The target is bacterial 6-carboxy-5,6,7,8-tetrahydropterin synthase.

Target sequence: MDVTKTYEFSAAHRLHAPGLDDAENLRVFGKCNNPAGHGHNYVLEVTVRGPLSVSGEVLPLAELDRIVNAEVVDRWDHRNLNEDLDEFRGVNPTAEEIARVAWGRIAPGVSAASGDAVLHRVKLRETARNHVEYFGEESS

Starting minibinder sequence: HIRLLLKLKVSDNYSIFVYEVEDDEGNIFFDVVIKDKNGRAVMKKTIDGSDPDVSDEEILDEILRAIRVKQEIIKKVLA

Predicted structure:
Amino acid sequence: MDVTKTYEFSAAHRLHAPGLDDAENLRVFGKCNNPAGHGHNYVLEVTVRGPLSVSGEVLPLAELDRIVNAEVVDRWDHRNLNEDLDEFRGVNPTAEEIARVAWGRIAPGVSAASGDAVLHRVKLRETARNHVEYFGEESS
Amino acid sequence: HIRLLLKLKVSDNYSIFVYEVEDDEGNIFFDVVIKDKNGRAVMKKTIDGSDPDVSDEEILDEILRAIRVKQEIIKKVLA
């Protein structure tokens, strides 16, 4: 059984690869390479999968909201991802990396709140044209 | 309707697949997908291919950037 909740936050970032020179960084990342950064309104979907509990829920929605807001939405909102947050140290904050880092912050709380529920998917929409989905690495 | 355009093996455990996807309304999307050795999708970037204001060259650049980003993730993070 899958349950999906949607969240929004706004953040600034800069996309810059240290292995590329300035001209290549500008060509590859365009206006996302602006040294001052630029902002996006992100839409975050979080999907949890598991059996229904005796209450008929995979995970109480208030618990999911508490985890996601504390670990991602309230933490990242109105922040610069490159500068203000330790979880992005050494990370080029592309939509792909943002989704992966969000997964890493949310997954432990989901597991702690339920022995049977797992994080299934993090979907991040950065623009109207593009989105990323992260499903996690195969657990052993 | 889904058509595989490219398969790129990046490591022993991960490959990148690029698909052209047409929905029932005729809209075209491109999916750039990391799959593990069992064929399971780990990460997917979906790119709108039907916006009339976006050139084919711009769409190709977006696909190539998505591949580059995923190669870096495989090398640095996924192993």

All structures and binding outcomes described here are computed predictions, not measurements.

## Candidate 1

How do the binder edits Val42Leu and Asp51Gln fare against the starting design, the first baseline?

They underperform in silico. Leu42 keeps its backbone hydrogen bond with target Phe135 and adds contact with Glu137. Gln51 still touches target Arg129 but, being neutral, loses the salt bridge. Binder Arg40 and Lys45 lose salt bridges too, so poorer charge pairing may explain the result.

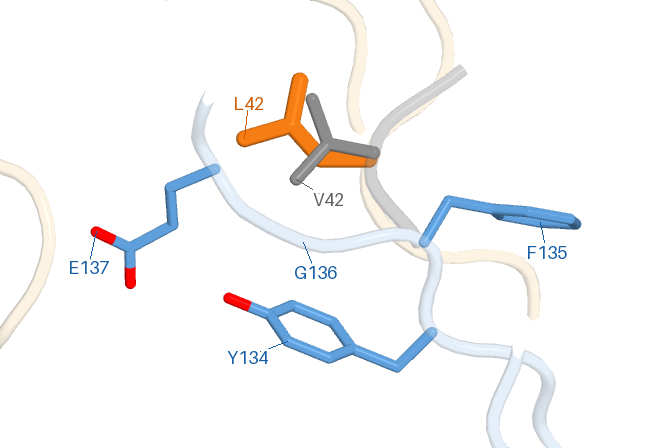
Val42Leu near target Phe135 and Glu137, with the old side chain gray, the new one orange and target residues blue. These views use one predicted model apiece and draw its polar contacts as dashes; a bond that most other predictions lack is treated as absent in the text.

## Candidate 2

What happens with Tyr14Trp and Arg40Leu?

The candidate is less likely to bind, by the model. Either ring at position 14 only grazes target Glu137. In a binder loop, Arg40 hydrogen-bonds to the backbone of target Phe135 and Gly136 and pairs with Glu138. Nonpolar leucine makes no lasting contact, which probably accounts for much of the loss.

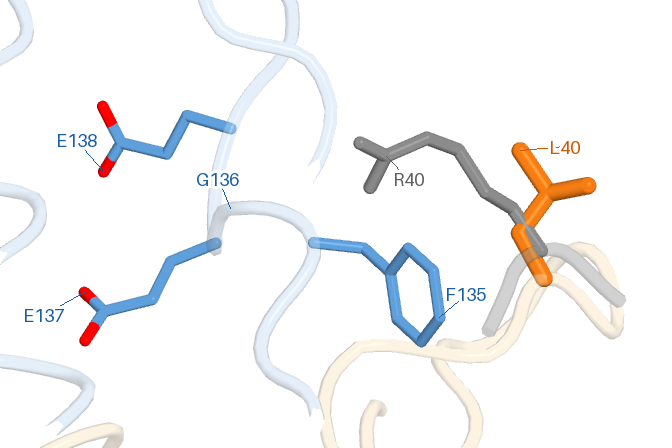
Arg40Leu beside target Phe135, Gly136 and Glu138.

## Candidate 3

What do Val69Ile and Lys70Arg do in the binder's helix?

Together they outperform the baseline in silico and are carried forward. Ile69 rests against target Thr94 and Glu96, like valine but with an extra carbon. Arg70 retains the salt bridge to target Glu96 and also packs against it. A snugger fit is plausible, though neither edit can be credited alone.

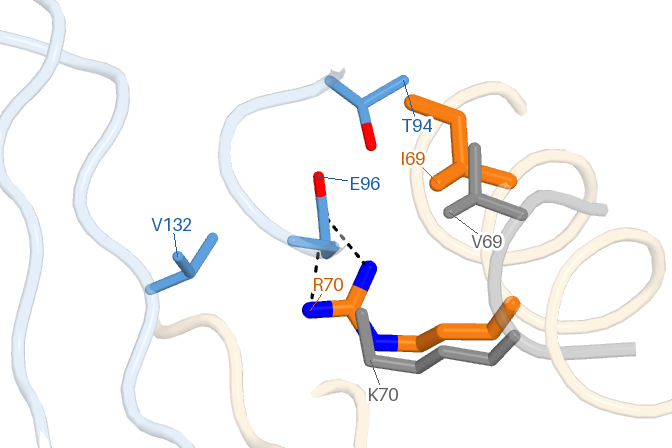
Val69Ile and Lys70Arg with target Thr94, Glu96 and Val132.

## Candidate 4

How does the design respond to Arg40Tyr and Ile73Arg?

It becomes far less likely to bind, by the model. Tyr40 gives up arginine's hydrogen bonds to the target backbone. On the helix, Ile73 lies against target Glu96 and Glu97, whereas Arg73 forms salt bridges with Glu97 and Glu137 but approaches the target's positive Arg100. Repulsion and lost loop contacts may outweigh the new pairings.

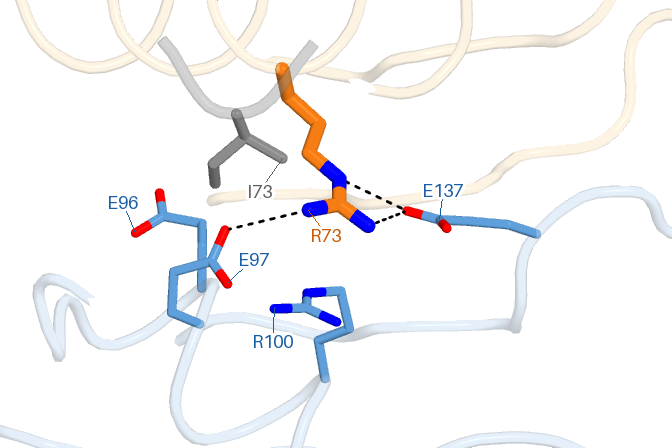
Ile73Arg among target Glu96, Glu97, Arg100 and Glu137.

## Candidate 5

What follows from Lys45Glu and Leu78Ser?

Predicted binding is about the same, so the baseline stays. Glu45 loses lysine's contacts with target Arg129, Asn130 and Val132 and sits near the like-charged Glu96. Ser78 lets go of target Glu137. Binder Met43 gains packing, but the contacts do not clearly explain why these losses are tolerated.

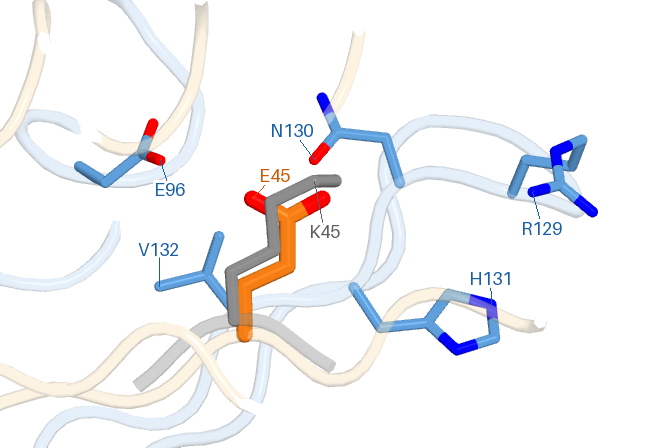
Lys45Glu with target Glu96, Arg129, Asn130 and Val132.

## Candidate 6

What about Lys44Tyr and Asp48Glu, on the binder strand that pairs with the target?

This candidate underperforms by a wide margin in silico. Tyr44 keeps the backbone bond with target Glu133 but trades the salt bridge for packing against Glu133 and Phe135. The longer Glu48 adds contact with target Arg129. The missing charge pair may matter, although the edits cannot be separated.

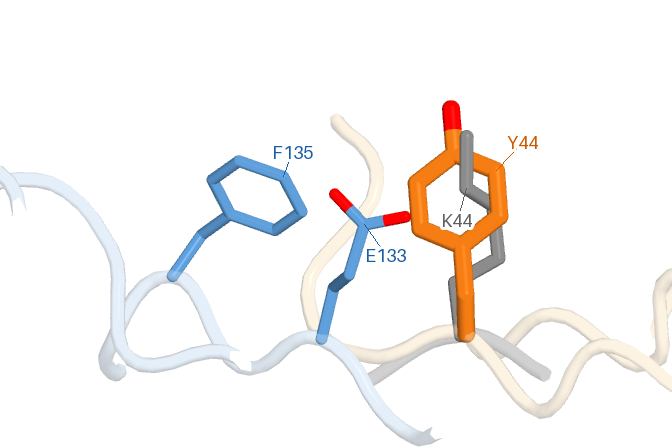
Lys44Tyr beside target Glu133 and Phe135.

## Candidate 7

How does Ile59Leu fare alongside the reversal Ile69Val?

By the model, the pair is less likely to bind. Position 59 only brushes target Arg129 either way, while Val69 still meets target Thr94 and Glu96. The result suggests that extra bulk at position 69 helps, though Leu59 could also affect the binder's own packing.

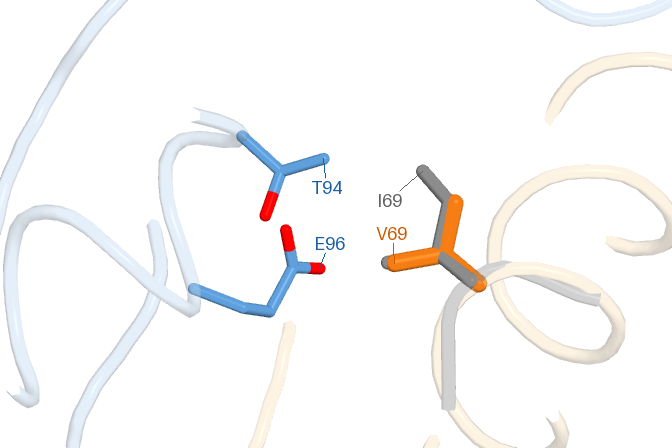
Ile69Val with target Thr94 and Glu96.

## Candidate 8

What comes of combining Asp48Glu with Ile73Val?

The combination greatly underperforms the baseline in silico. Glu48 remains hydrogen-bonded through its backbone to target Arg129. The shorter Val73 loses isoleucine's packing against target Glu96 and scarcely reaches Glu97. That may loosen the helix's fit, but Asp48Glu, shared with candidate 6, is also suspect.

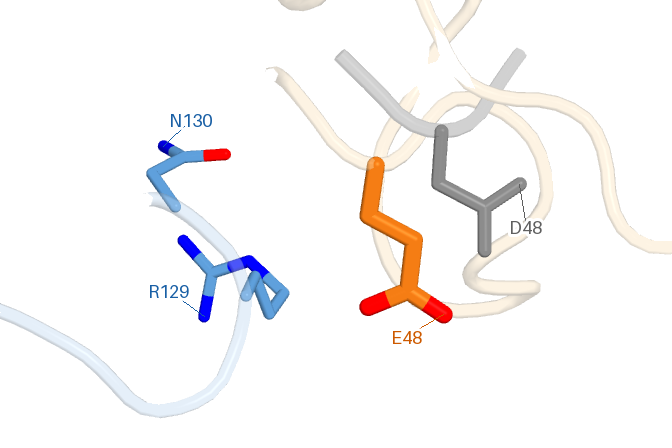
Asp48Glu near target Arg129 and Asn130.

## Candidate 9

Where do Val42Thr and Leu78Ala leave the design?

It stays roughly level in silico, and neither edit is kept. Thr42, branched like valine, preserves the backbone bond with target Phe135 while its packing shifts from Tyr134 to Gly136. Ala78 loses touch with target Glu137, as serine does, suggesting that this contact is dispensable.

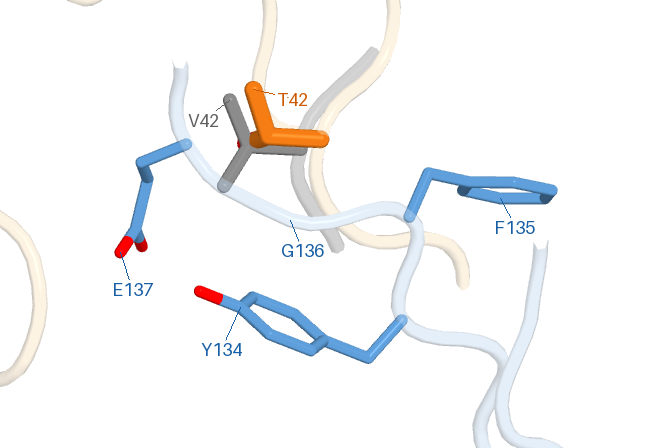
Val42Thr alongside target Tyr134, Phe135 and Gly136.

## Candidate 10

What is the effect of Ile59Val and Ile69Leu?

The model finds binding about as likely as before, and the baseline stands. Val59 remains at the fringe of target Arg129. Leu69 covers target Thr94 and Glu96 as isoleucine does, so size may matter more here than branching.

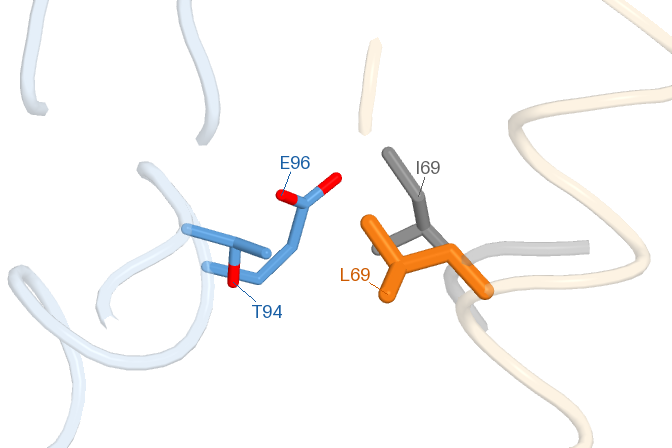
Ile69Leu with target Thr94 and Glu96.

## Candidate 11

How do the loop edits Val54Ala and Leu78Phe turn out?

In silico, they underperform the baseline. Ala54 hardly reaches target Arg129, which valine packs against, and binder Asp48 loses its backbone bond to that arginine. Phe78 keeps leucine's contact with target Glu137. A looser hold on Arg129 is a plausible cause, though the bulkier ring may contribute.

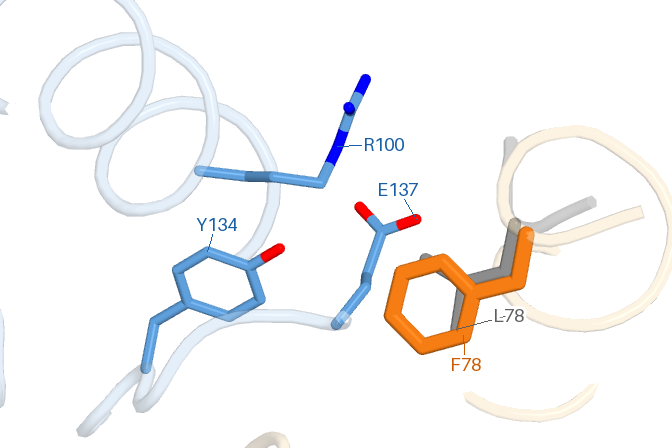
Leu78Phe near target Arg100, Tyr134 and Glu137.

## Candidate 12

What if the helix takes Ile59Glu and Ile73Arg?

Binding is much less likely, by the model. The binder cannot be placed reliably, so its new contacts are unknown. In the baseline, Ile59 skims target Arg129 and Ile73 lies against target Glu96 and Glu97. Charging both nonpolar positions might disturb the interface or the binder's fold.

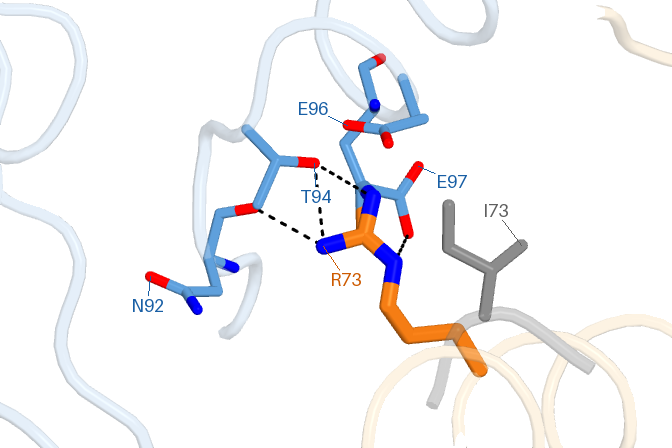
Ile73Arg with target Thr94, Glu96 and Glu97.

## Candidate 13

How does Asp48Glu perform with Ile73Gln?

The pair underperforms heavily in silico. Glu48 maintains backbone bonding to target Arg129. Gln73 touches and hydrogen-bonds to target Glu97 but no longer packs against Glu96. These modest shifts do not explain so large a drop, although every candidate edited at either position fares similarly.

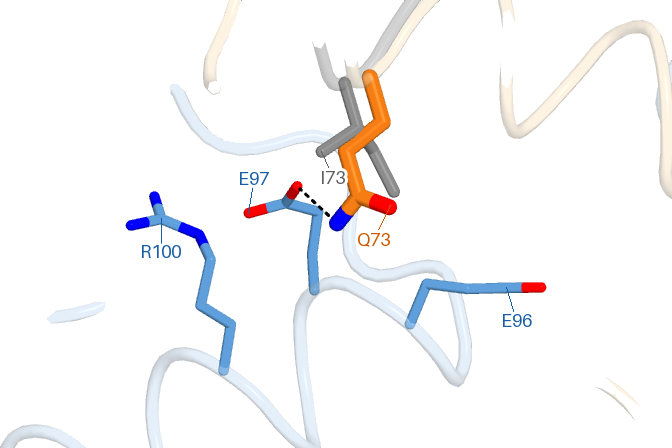
Ile73Gln beside target Glu96, Glu97 and Arg100.

## Candidate 14

What results from the strand edits Met43Lys and Ile47Val?

The model makes this candidate far less likely to bind and finds no dependable placement for it. Baseline Met43 nestles against target Glu96 and Tyr134, while Ile47 has only marginal contact with target Arg129. Lysine's charge may be costly in methionine's packed site, but Val47 could also unsettle the fold.

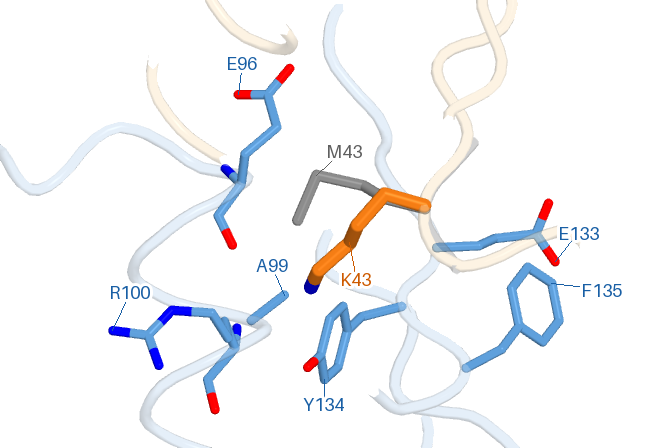
Met43Lys, laid onto the earlier design's pose, with target Glu96, Arg100 and Tyr134.

## Candidate 15

What happens with Arg70Met and Val77Tyr?

The candidate outperforms the baseline in silico and replaces it. Met70 has no stable target contact, and the salt bridge to target Glu96 passes to binder Lys45. Tyr77, like valine, lies against target Arg100, where an aromatic ring may suit arginine's flat, positive end. Binder Tyr14 also gains a hydrogen bond to target Glu137. Either edit could be responsible.

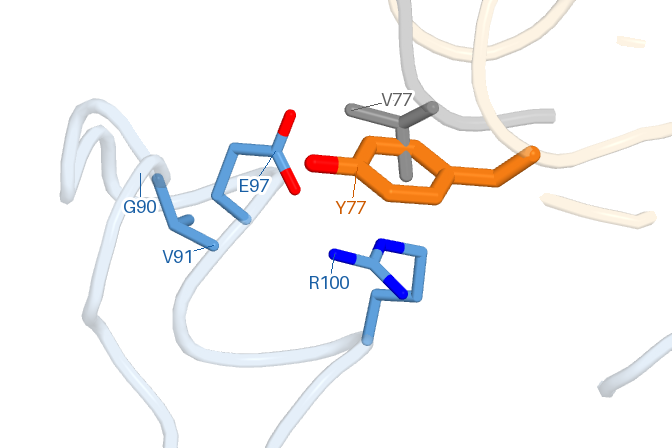
Val77Tyr near target Val91, Glu97 and Arg100.

## Candidate 16

How do Arg65Glu and Ala79Gln compare with this baseline?

They perform about equally in silico and are not kept. Glu65 loses arginine's hydrogen bond to the backbone of target Val28 and only grazes Val28 and Phe29, so that bond appears unnecessary. Neither residue at binder position 79 makes lasting target contact.

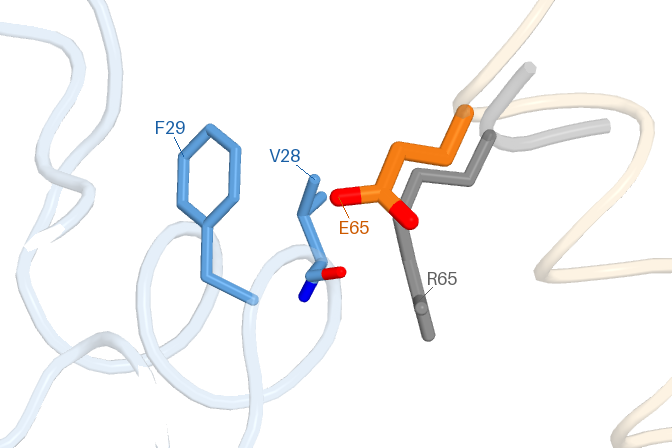
Arg65Glu beside target Val28 and Phe29.

## The resulting design

Candidate 15 is the best overall. It carries Val69Ile, Lys70Met (by way of arginine) and Val77Tyr, outperforms the starting design in silico, and has a confidently predicted interface.

Final sequence: HIRLLLKLKVSDNYSIFVYEVEDDEGNIFFDVVIKDKNGRAVMKKTIDGSDPDVSDEEILDEILRAIRIMQEIIKKYLA

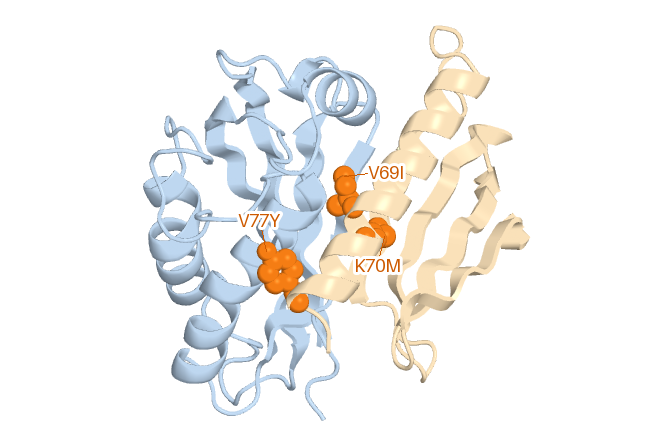
The final complex, with the target pale blue, the binder pale orange and side chains that differ from the start as orange spheres.

## What does this target want from a binder?

The predictions favor a strand that pairs with the target's backbone, joining binder Val42, Lys44, Thr46 and Asp48 to target Phe135, Glu133, His131 and Arg129, respectively. Along it, nonpolar Met43 meets target Tyr134, and positive Lys44 pairs with target Glu133. Nearby, binder Arg40 donates hydrogen bonds to the target backbone, while binder Val54 and the acidic Glu62 engage target Arg129.

On the binder's helix, they favor uncharged bulk even against charged partners: isoleucine or leucine at 69 against target Thr94 and Glu96, isoleucine at 73 against Glu96 and Glu97, and tyrosine at 77, tested together with binder Met70, against target Arg100.

Because the edits come in pairs, individual warnings are inferences. The predictions most consistently disfavor replacing binder Ile73 or Arg40, or lengthening Asp48 to glutamate. With less evidence, they also disfavor charging position 43, removing the charge at 44 or 51, and shrinking Val54. Binder positions 45, 65 and 79 appear more forgiving, and position 78 tolerates small side chains.